# Side-chain replacements in an antibody Fv against a DUF1805 protein

The target, a DUF1805 domain-containing protein from a Candidatus Bathyarchaeota archaeon: MFEIDKFHIKGKSFQGVKVTLPDLPPLILIKGDRGFVMCGYLNLEVAEKLEATAAIVSGVNNFDDVLNAKIKSATTKANELGLEPGKVVKEVIENLNY

The starting Fv: VH: EVKLVESGGGLVKLGGSLKLSCAASGFTISDYSMSWVRQTPEKRLELVAAIFRIEGRTYYPDTVKGLFTISRDNAKNTLYLQMSRLKSEDTALYYCTRDAKIGTARRAIEYWGQGTSVTVSS VL: DIVLTQSTSSLSASLGDRVTITCRASQDIIKYLSWYQQRPDGTVKLLIYYASKLQSGVPSRFSGSGSGTDYSLTITNLEQEDIATYFCQQGFVYPRYTFGGGTKLEIK

This is the structural model for those sequences.
Amino acid sequence: MFEIDKFHIKGKSFQGVKVTLPDLPPLILIKGDRGFVMCGYLNLEVAEKLEATAAIVSGVNNFDDVLNAKIKSATTKANELGLEPGKVVKEVIENLNY
Amino acid sequence: EVKLVESGGGLVKLGGSLKLSCAASGFTISDYSMSWVRQTPEKRLELVAAIFRIEGRTYYPDTVKGLFTISRDNAKNTLYLQMSRLKSEDTALYYCTRDAKIGTARRAIEYWGQGTSVTVSS
Amino acid sequence: DIVLTQSTSSLSASLGDRVTITCRASQDIIKYLSWYQQRPDGTVKLLIYYASKLQSGVPSRFSGSGSGTDYSLTITNLEQEDIATYFCQQGFVYPRYTFGGGTKLEIK
């Protein structure tokens, strides 16, 4: 099952994508204009090599879980925008948009 | 050749102010994250200010937040540290630093200057 | 803040020796750990980044290892020029770097 949704946070638009996986937690992310927040399936080392703006959350099953989660880890470019380990996603996700 | 040259250190009284400069050559300072790192008399290294490449964002630890200001002049290719209300704890050797630009190395300091000494006296 | 502990503050070794310097983090830093050499004249150089990657121009007798909370720097075939103080640094929360207390290496 694929689920696509849009969110407005502090007047900025974000898009969520969720894919149900067999016998596993879903693949889920929320993206903005210049980066995204994703579940624990993201390989941080690969994302860092690609110079992605990306942050990882864990233990998430829906978009609200992602927004309320604390960032577990993030690429250097995400840190530069204030998406730091320990920050709550909804409080900082606006920095993924211009 | 990348080079960082600090200046502006010296003796300053408690509560005083001082502005440090770091003249950079061999690279464009706006392309990199740069920082000031101090070494205390006890030889501890402490980051005291950082300036990001993106949107002029800065970082300060709580110990100096509101007291120190990092800035840069891209036309002069120079990094600055404005220090205010200086305390005895601010006595240190102050290094200008530049982070690496690539991948995981960005979280490492690639170049250090020679340092400029600041002594805060009563 | 992430605390880095270098349990050995000073150590002595002979030319040609192998030494290992340790650094322990107060939490998992997922290999965002760098090693610096501070020579007696105050010159500081990056040796190792991302726990084990050798910086360009650094002799291969330097190596780094570790993961999680436990990291080490190994120097083989010690040379006179290796007299220095060695610091670890974490970059897990960029750019909120913190540093270990340093390990001073002396050669007998």

Numbering is sequential along each chain. Binder residues carry the label VH or VL, and unlabelled residues belong to the target. All structures and outcomes here were computed, and none was tested experimentally.

The site combined helices, a strand and loops. Helical Glu80 lay against VH Phe52 and VH Ile54 and formed a salt bridge with VH Arg53, while VH Glu55 paired with Arg34 in a loop. In CDR-H3, VH Arg107 linked helical Glu48 to Ala74 and Thr76. CDR-L3 covered Ser73 on the strand, helical Asn79, and loop residues Glu84 and Pro85.

## 1. VL I30P/Y94G

This variant's predicted grip on the target was about the same as before, and the starting design remained the running best. VL Ile30 had only grazed Leu44 and Ser73, and proline made no lasting contact. VL Tyr94 had rested on Thr76, Asn79 and Glu80, with a backbone hydrogen bond to Asn79, whereas glycine merely brushed Asn79. New contacts, including a hydrogen bond from VH Ser33 to Glu80, may have offset the missing ring.

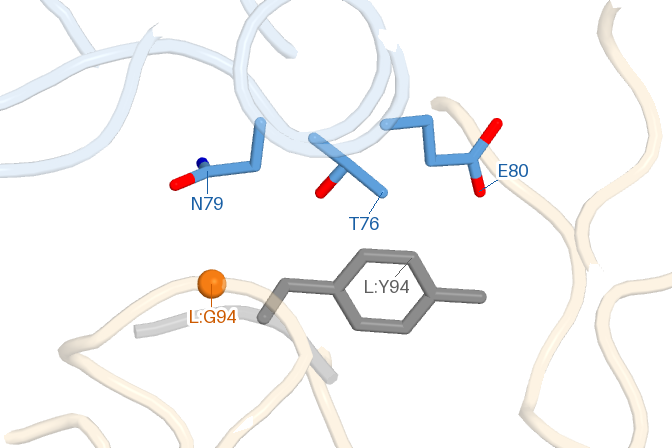
VL Y94G beside Thr76, Asn79 and Glu80, with the old side chain gray, the new one orange and target residues blue. Dashes in these pictures mark polar contacts in a single prediction; the discussion ignores those that don't recur across predictions.

## 2. VH A105L and VL Y97F

Together, these replacements strengthened predicted binding, and the variant became the running best. VH Ala105 had made no stable contact, but leucine reached Glu45, Glu48 and Lys49. Such charged residues have nonpolar stems against which a leucine can pack. VH Ile102 also gained contacts with Glu51 and Lys77. VL position 97 did not engage the target with either ring, so leucine was the likelier contributor, although it was not tested alone.

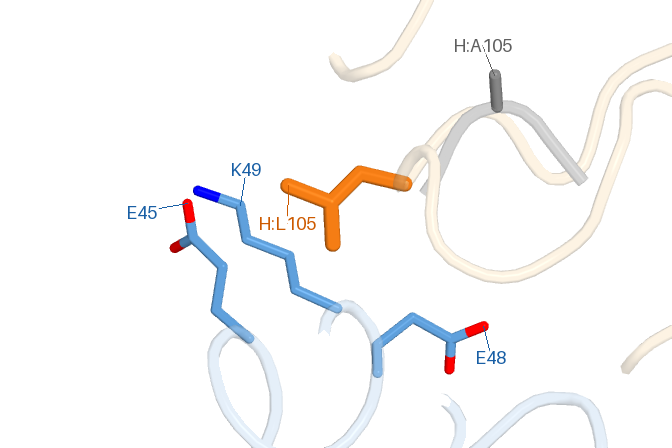
VH A105L near Glu45, Glu48 and Lys49, with the old binder overlaid on the new pose.

## 3. VH E55G/I102G

When introduced into the running best, this pair impaired predicted binding and was not kept. Glycine at VH 55 lost the salt bridge to Arg34. Glycine at VH 102 only grazed Thr76, where isoleucine had fitted against Glu51, Thr76 and Lys77. Losing either the charge pair or the nonpolar packing could explain the decline.

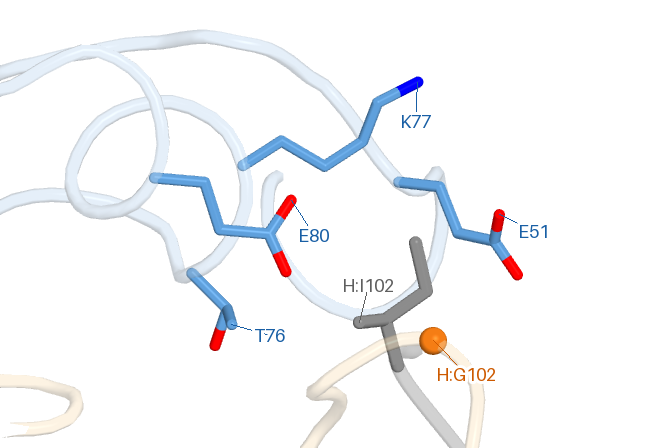
VH I102G with Glu51, Thr76, Lys77 and Glu80.

## 4. VH G103R and VL V93D

This variant was predicted to associate far less readily than the running best and was discarded. No reliable complex emerged, so only the old contacts offered clues. VH Gly103 had lain at the edge of Glu48, Lys49 and Glu51, where arginine may have been too bulky. VL Val93 had rested on Glu84 and Pro85, where aspartate would bring like charges together.

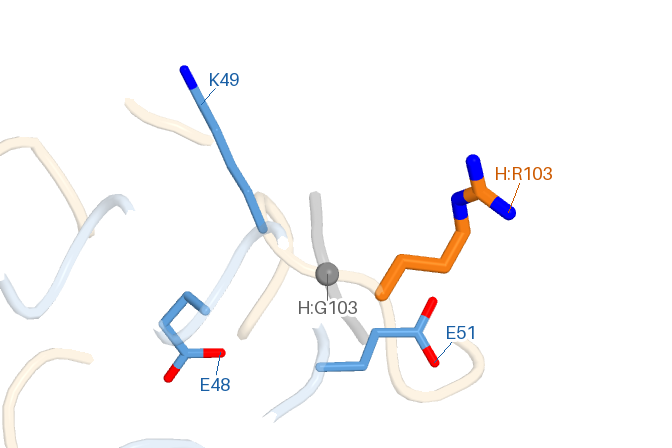
VH G103R with Glu48, Lys49 and Glu51.

## 5. VH E55V and VL Y94R

These replacements were expected to lower affinity and were not carried forward. Valine could not preserve the salt bridge from VH 55 to Arg34. Arginine at VL 94 still lay against Thr76 and Asn79, but the backbone hydrogen bond to Asn79 disappeared. Since variant 1 had tolerated losing that bond, the broken salt bridge seemed the likelier cause.

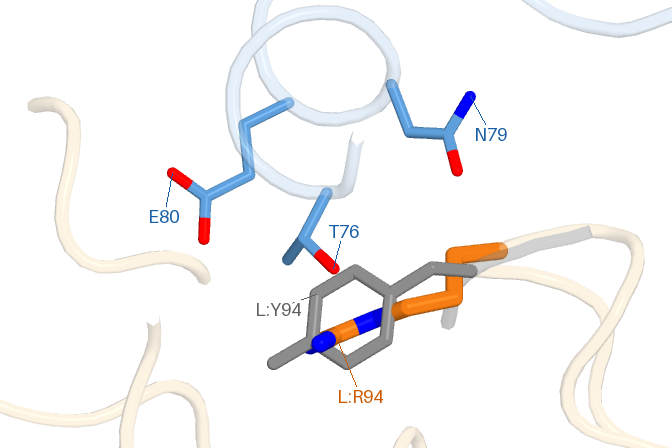
VL Y94R with Thr76, Asn79 and Glu80.

## 6. VH F52H and VL I30Y

The modelled grip of this variant was looser, leaving the running best unchanged. Histidine at VH 52 packed against Glu80, as phenylalanine had, and tyrosine at VL 30 reached Lys72. VH Ser33 also gained a hydrogen bond to Glu80. The contacts did not explain the decline, though the smaller, more polar histidine may have covered Glu80 less well.

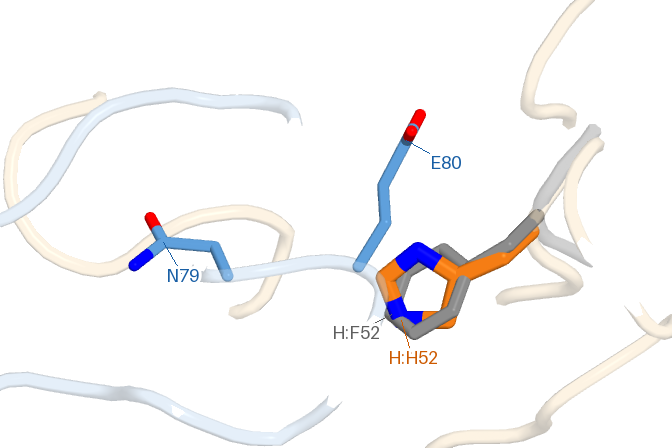
VH F52H with Asn79 and Glu80.

## 7. VH L105P and VL F92L

This combination greatly weakened predicted binding and was dropped. Its position on the target could not be modelled reliably. Proline removed the leucine that had spanned Glu45, Glu48 and Lys49, and would also constrain the CDR-H3 backbone. Leucine at VL 92 removed an aromatic face from Pro85, a residue whose ring stacks well against aromatics.

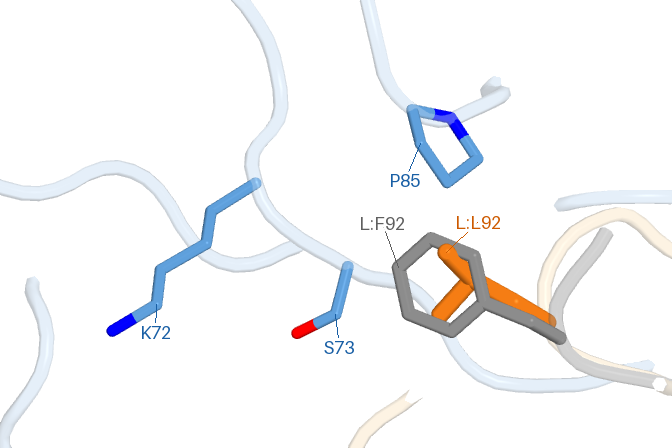
VL F92L with Lys72, Ser73 and Pro85.

## 8. VH E55G/G103P

Placed in the running best, these replacements impaired computed binding and were set aside. The salt bridge from VH 55 to Arg34 was again lost. Proline at VH 103 packed against Glu51, and VL Tyr32 regained a hydrogen bond to Glu48, but VH Ile102 left Lys77. The site could thus accommodate a compact ring at VH 103, although its effect could not be separated from that of the lost salt bridge.

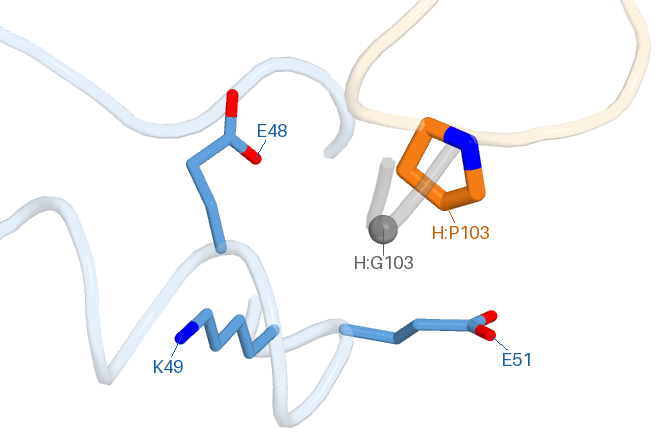
VH G103P with Glu48, Lys49 and Glu51.

## 9. VH G103D and VL Y32S

The target was predicted to associate much less readily with this variant, which was not retained. There was no dependable bound structure. Aspartate at VH 103 would face Glu48 and Glu51, while serine at VL 32 removed a ring that had skirted Leu44 and Glu48. Both charges had now fared badly at VH 103, suggesting a problem of space or backbone shape, though each came with another replacement.

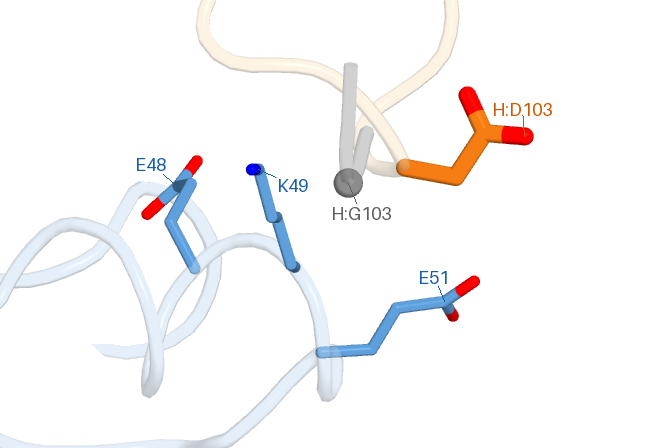
VH G103D with Glu48, Lys49 and Glu51.

## 10. VH I54L and VL F92W

This pair was expected to lower affinity sharply, and the running best stood. The model found no convincing placement. VH Ile54 had rested on Glu80 and VL Phe92 on Pro85. Both replacements preserved hydrophobic character but altered shape, leucine by moving a branch and tryptophan by enlarging the ring system. A close steric fit may have mattered at either position.

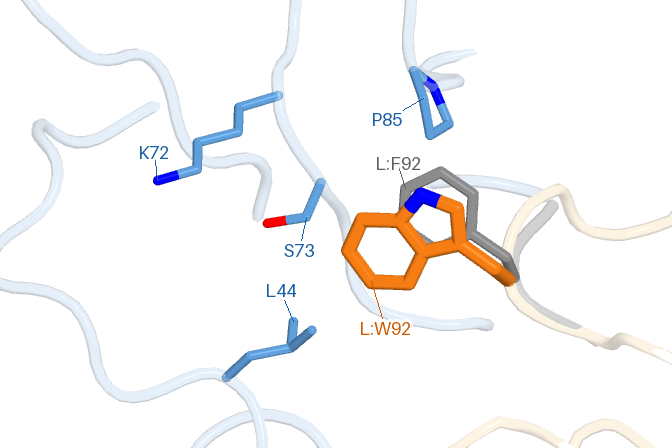
VL F92W with Leu44, Lys72, Ser73 and Pro85.

## 11. VH E55H/I102T

This variant's predicted hold was looser than that of the running best, so it was not adopted. Histidine at VH 55 did not engage Arg34. Threonine at VH 102 stayed against Thr76 and formed a hydrogen bond to Glu51, but no longer covered Lys77. The new polar contact apparently did not repay the lost salt bridge and packing.

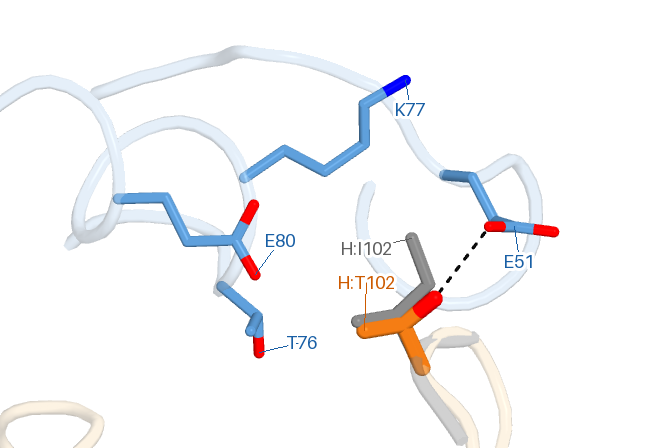
VH I102T with Glu51, Thr76, Lys77 and Glu80.

## 12. VH I102G and VL F92L

These replacements severely weakened predicted binding and were discarded. They removed the isoleucine from Glu51, Thr76 and Lys77 and the phenylalanine from Pro85, and no credible complex remained. VH I102G had still allowed a defined complex in variant 3, whereas VL F92L had accompanied its loss in variant 7. Suspicion therefore fell mainly on VL 92.

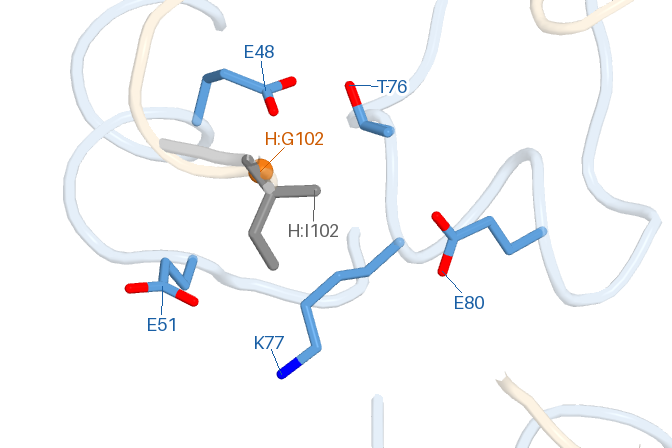
VH I102G with Glu48, Glu51, Thr76, Lys77 and Glu80.

## 13. VH D99W/A100S

When introduced, this pair improved predicted binding, and the variant became the running best. Neither CDR-H3 position contacted the target consistently, before or after. Elsewhere, hydrogen bonds formed from VH Ser33 and the VH Ile54 backbone to Glu80, and from the VH Gly103 backbone to Glu48. VH Arg53 lost its salt bridge, and VH Ile102 left Glu51 and Lys77. The benefit was probably indirect, perhaps from reshaping the loop or removing a negative charge near an acidic site.

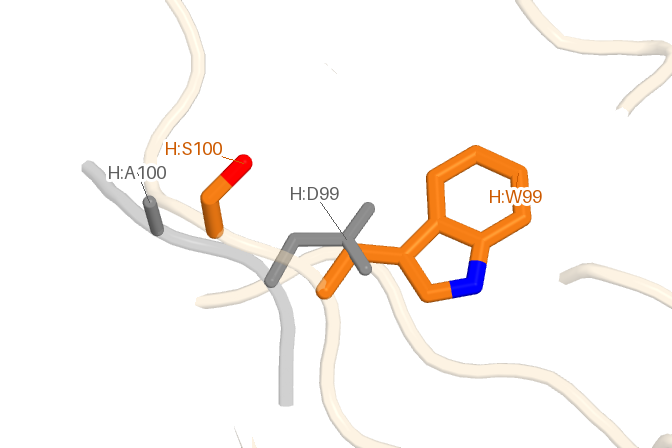
VH D99W/A100S, with no target residue near enough to be drawn.

## 14. VL K53S/P95S

This variant was predicted to associate more readily and became the running best. VL 53, in CDR-L2, stayed clear of the target. VL Pro95 had simply rested against Glu84, whereas serine, whose hydroxyl suits a carboxylate, formed a hydrogen bond to it. VH Arg57 gained a hydrogen bond to the Leu81 backbone, although VH Arg107 lost one to Asn79 and VL Tyr94 one to Glu80. The bond to Glu84 was a plausible, but not isolated, source of the gain.

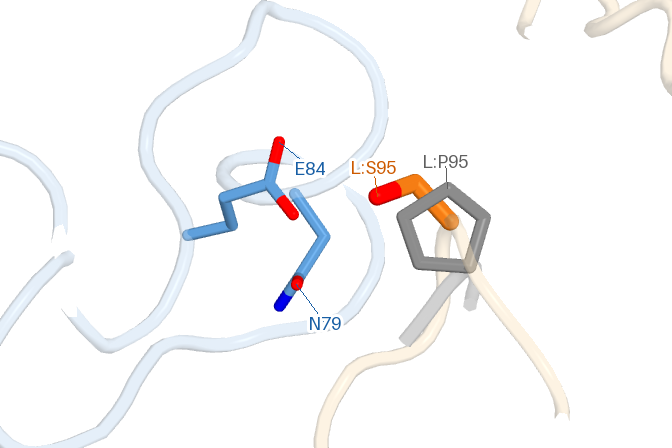
VL P95S with Asn79 and Glu84.

## 15. VH F52L/R57E

These replacements were expected to reduce affinity greatly and were not kept. Leucine at VH 52 still packed against Glu80. VH Arg57, however, had lain on Leu81 and hydrogen-bonded to the backbone of Glu80 and Leu81. Glutamate cannot donate such bonds to carbonyls and only brushed the like-charged Glu80. VH Ser33 and VH Glu55 also lost their partners, suggesting that the charge reversal had unsettled the surrounding patch.

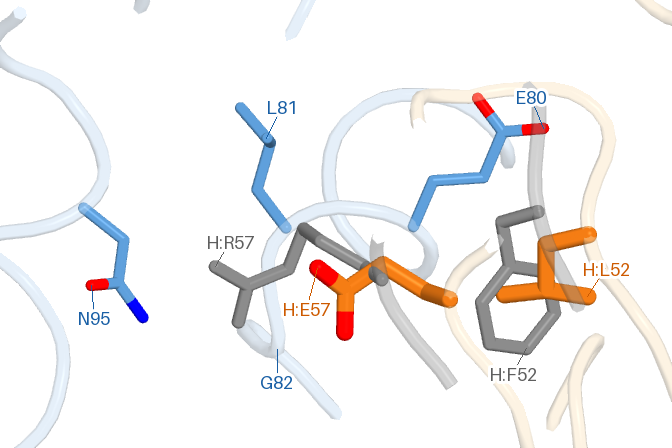
VH F52L/R57E with Glu80, Leu81, Gly82 and Asn95.

## 16. VL F92I/R96K

This variant's computed grip was far looser, and the running best stood. Lysine at VL 96 preserved arginine's salt bridge to Glu84. Isoleucine at VL 92 only skimmed Ser73, Asn79 and Pro85, where phenylalanine had packed against Ser73 and Pro85. The missing ring was the more evident cause, in keeping with the other variants at that position.

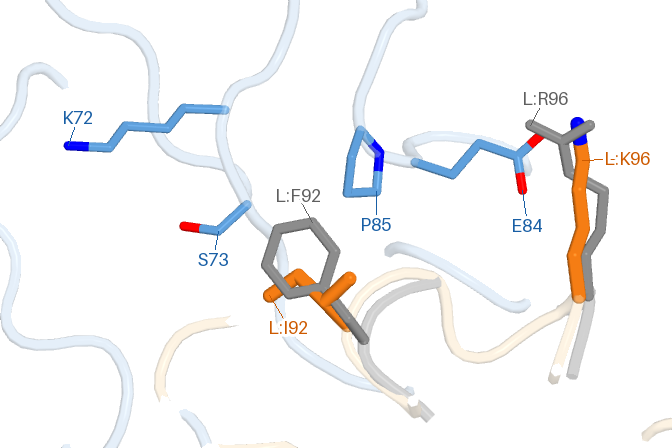
VL F92I/R96K with Lys72, Ser73, Glu84 and Pro85.

## The final design and the target's preferences

Variant 14 was best overall, carrying VH D99W/A100S/A105L and VL K53S/P95S/Y97F. It was predicted to bind far better than the starting design, with a confidently modelled interface.

The final Fv: VH: EVKLVESGGGLVKLGGSLKLSCAASGFTISDYSMSWVRQTPEKRLELVAAIFRIEGRTYYPDTVKGLFTISRDNAKNTLYLQMSRLKSEDTALYYCTRWSKIGTLRRAIEYWGQGTSVTVSS VL: DIVLTQSTSSLSASLGDRVTITCRASQDIIKYLSWYQQRPDGTVKLLIYYASSLQSGVPSRFSGSGSGTDYSLTITNLEQEDIATYFCQQGFVYSRFTFGGGTKLEIK

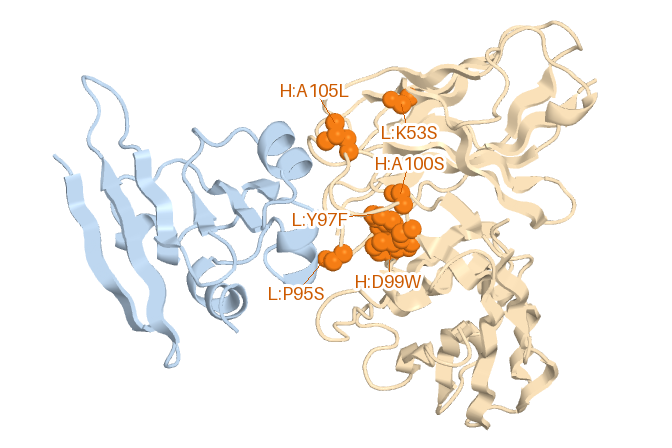
The final complex, with the target pale blue, the binder pale orange and side chains that differ from the start as orange spheres.

The predictions favored hydrogen-bond donors and positive charges facing the target's glutamates. VH Ser33 and VH Arg53, its salt bridge restored, met Glu80, while VH Arg57 held the adjoining backbone. VH Arg107 paired with Glu48, and VL Ser95 and VL Arg96 with Glu84. Arg34 called for the opposite charge, supplied by VH Glu55.

They also favored closely fitted nonpolar groups: VL Phe92 on Ser73 and Pro85, VH Phe52 on Glu80, VH Ile102 on Thr76 and Lys77, and VH Leu105 across Glu45, Glu48 and Lys49. Glycine suited VH 103, whose backbone bonded to Glu48 and Thr76. VL Tyr94 appeared more dispensable than its contacts implied, while positions behind the interface, such as VH 99 and VH 100, were worth varying.

The predictions argued against replacing VL Phe92 or VH Glu55, shortening VH Ile102, charging VH 103 or reversing the charge at VH 57. Because all replacements came in pairs, each of these preferences remained an inference.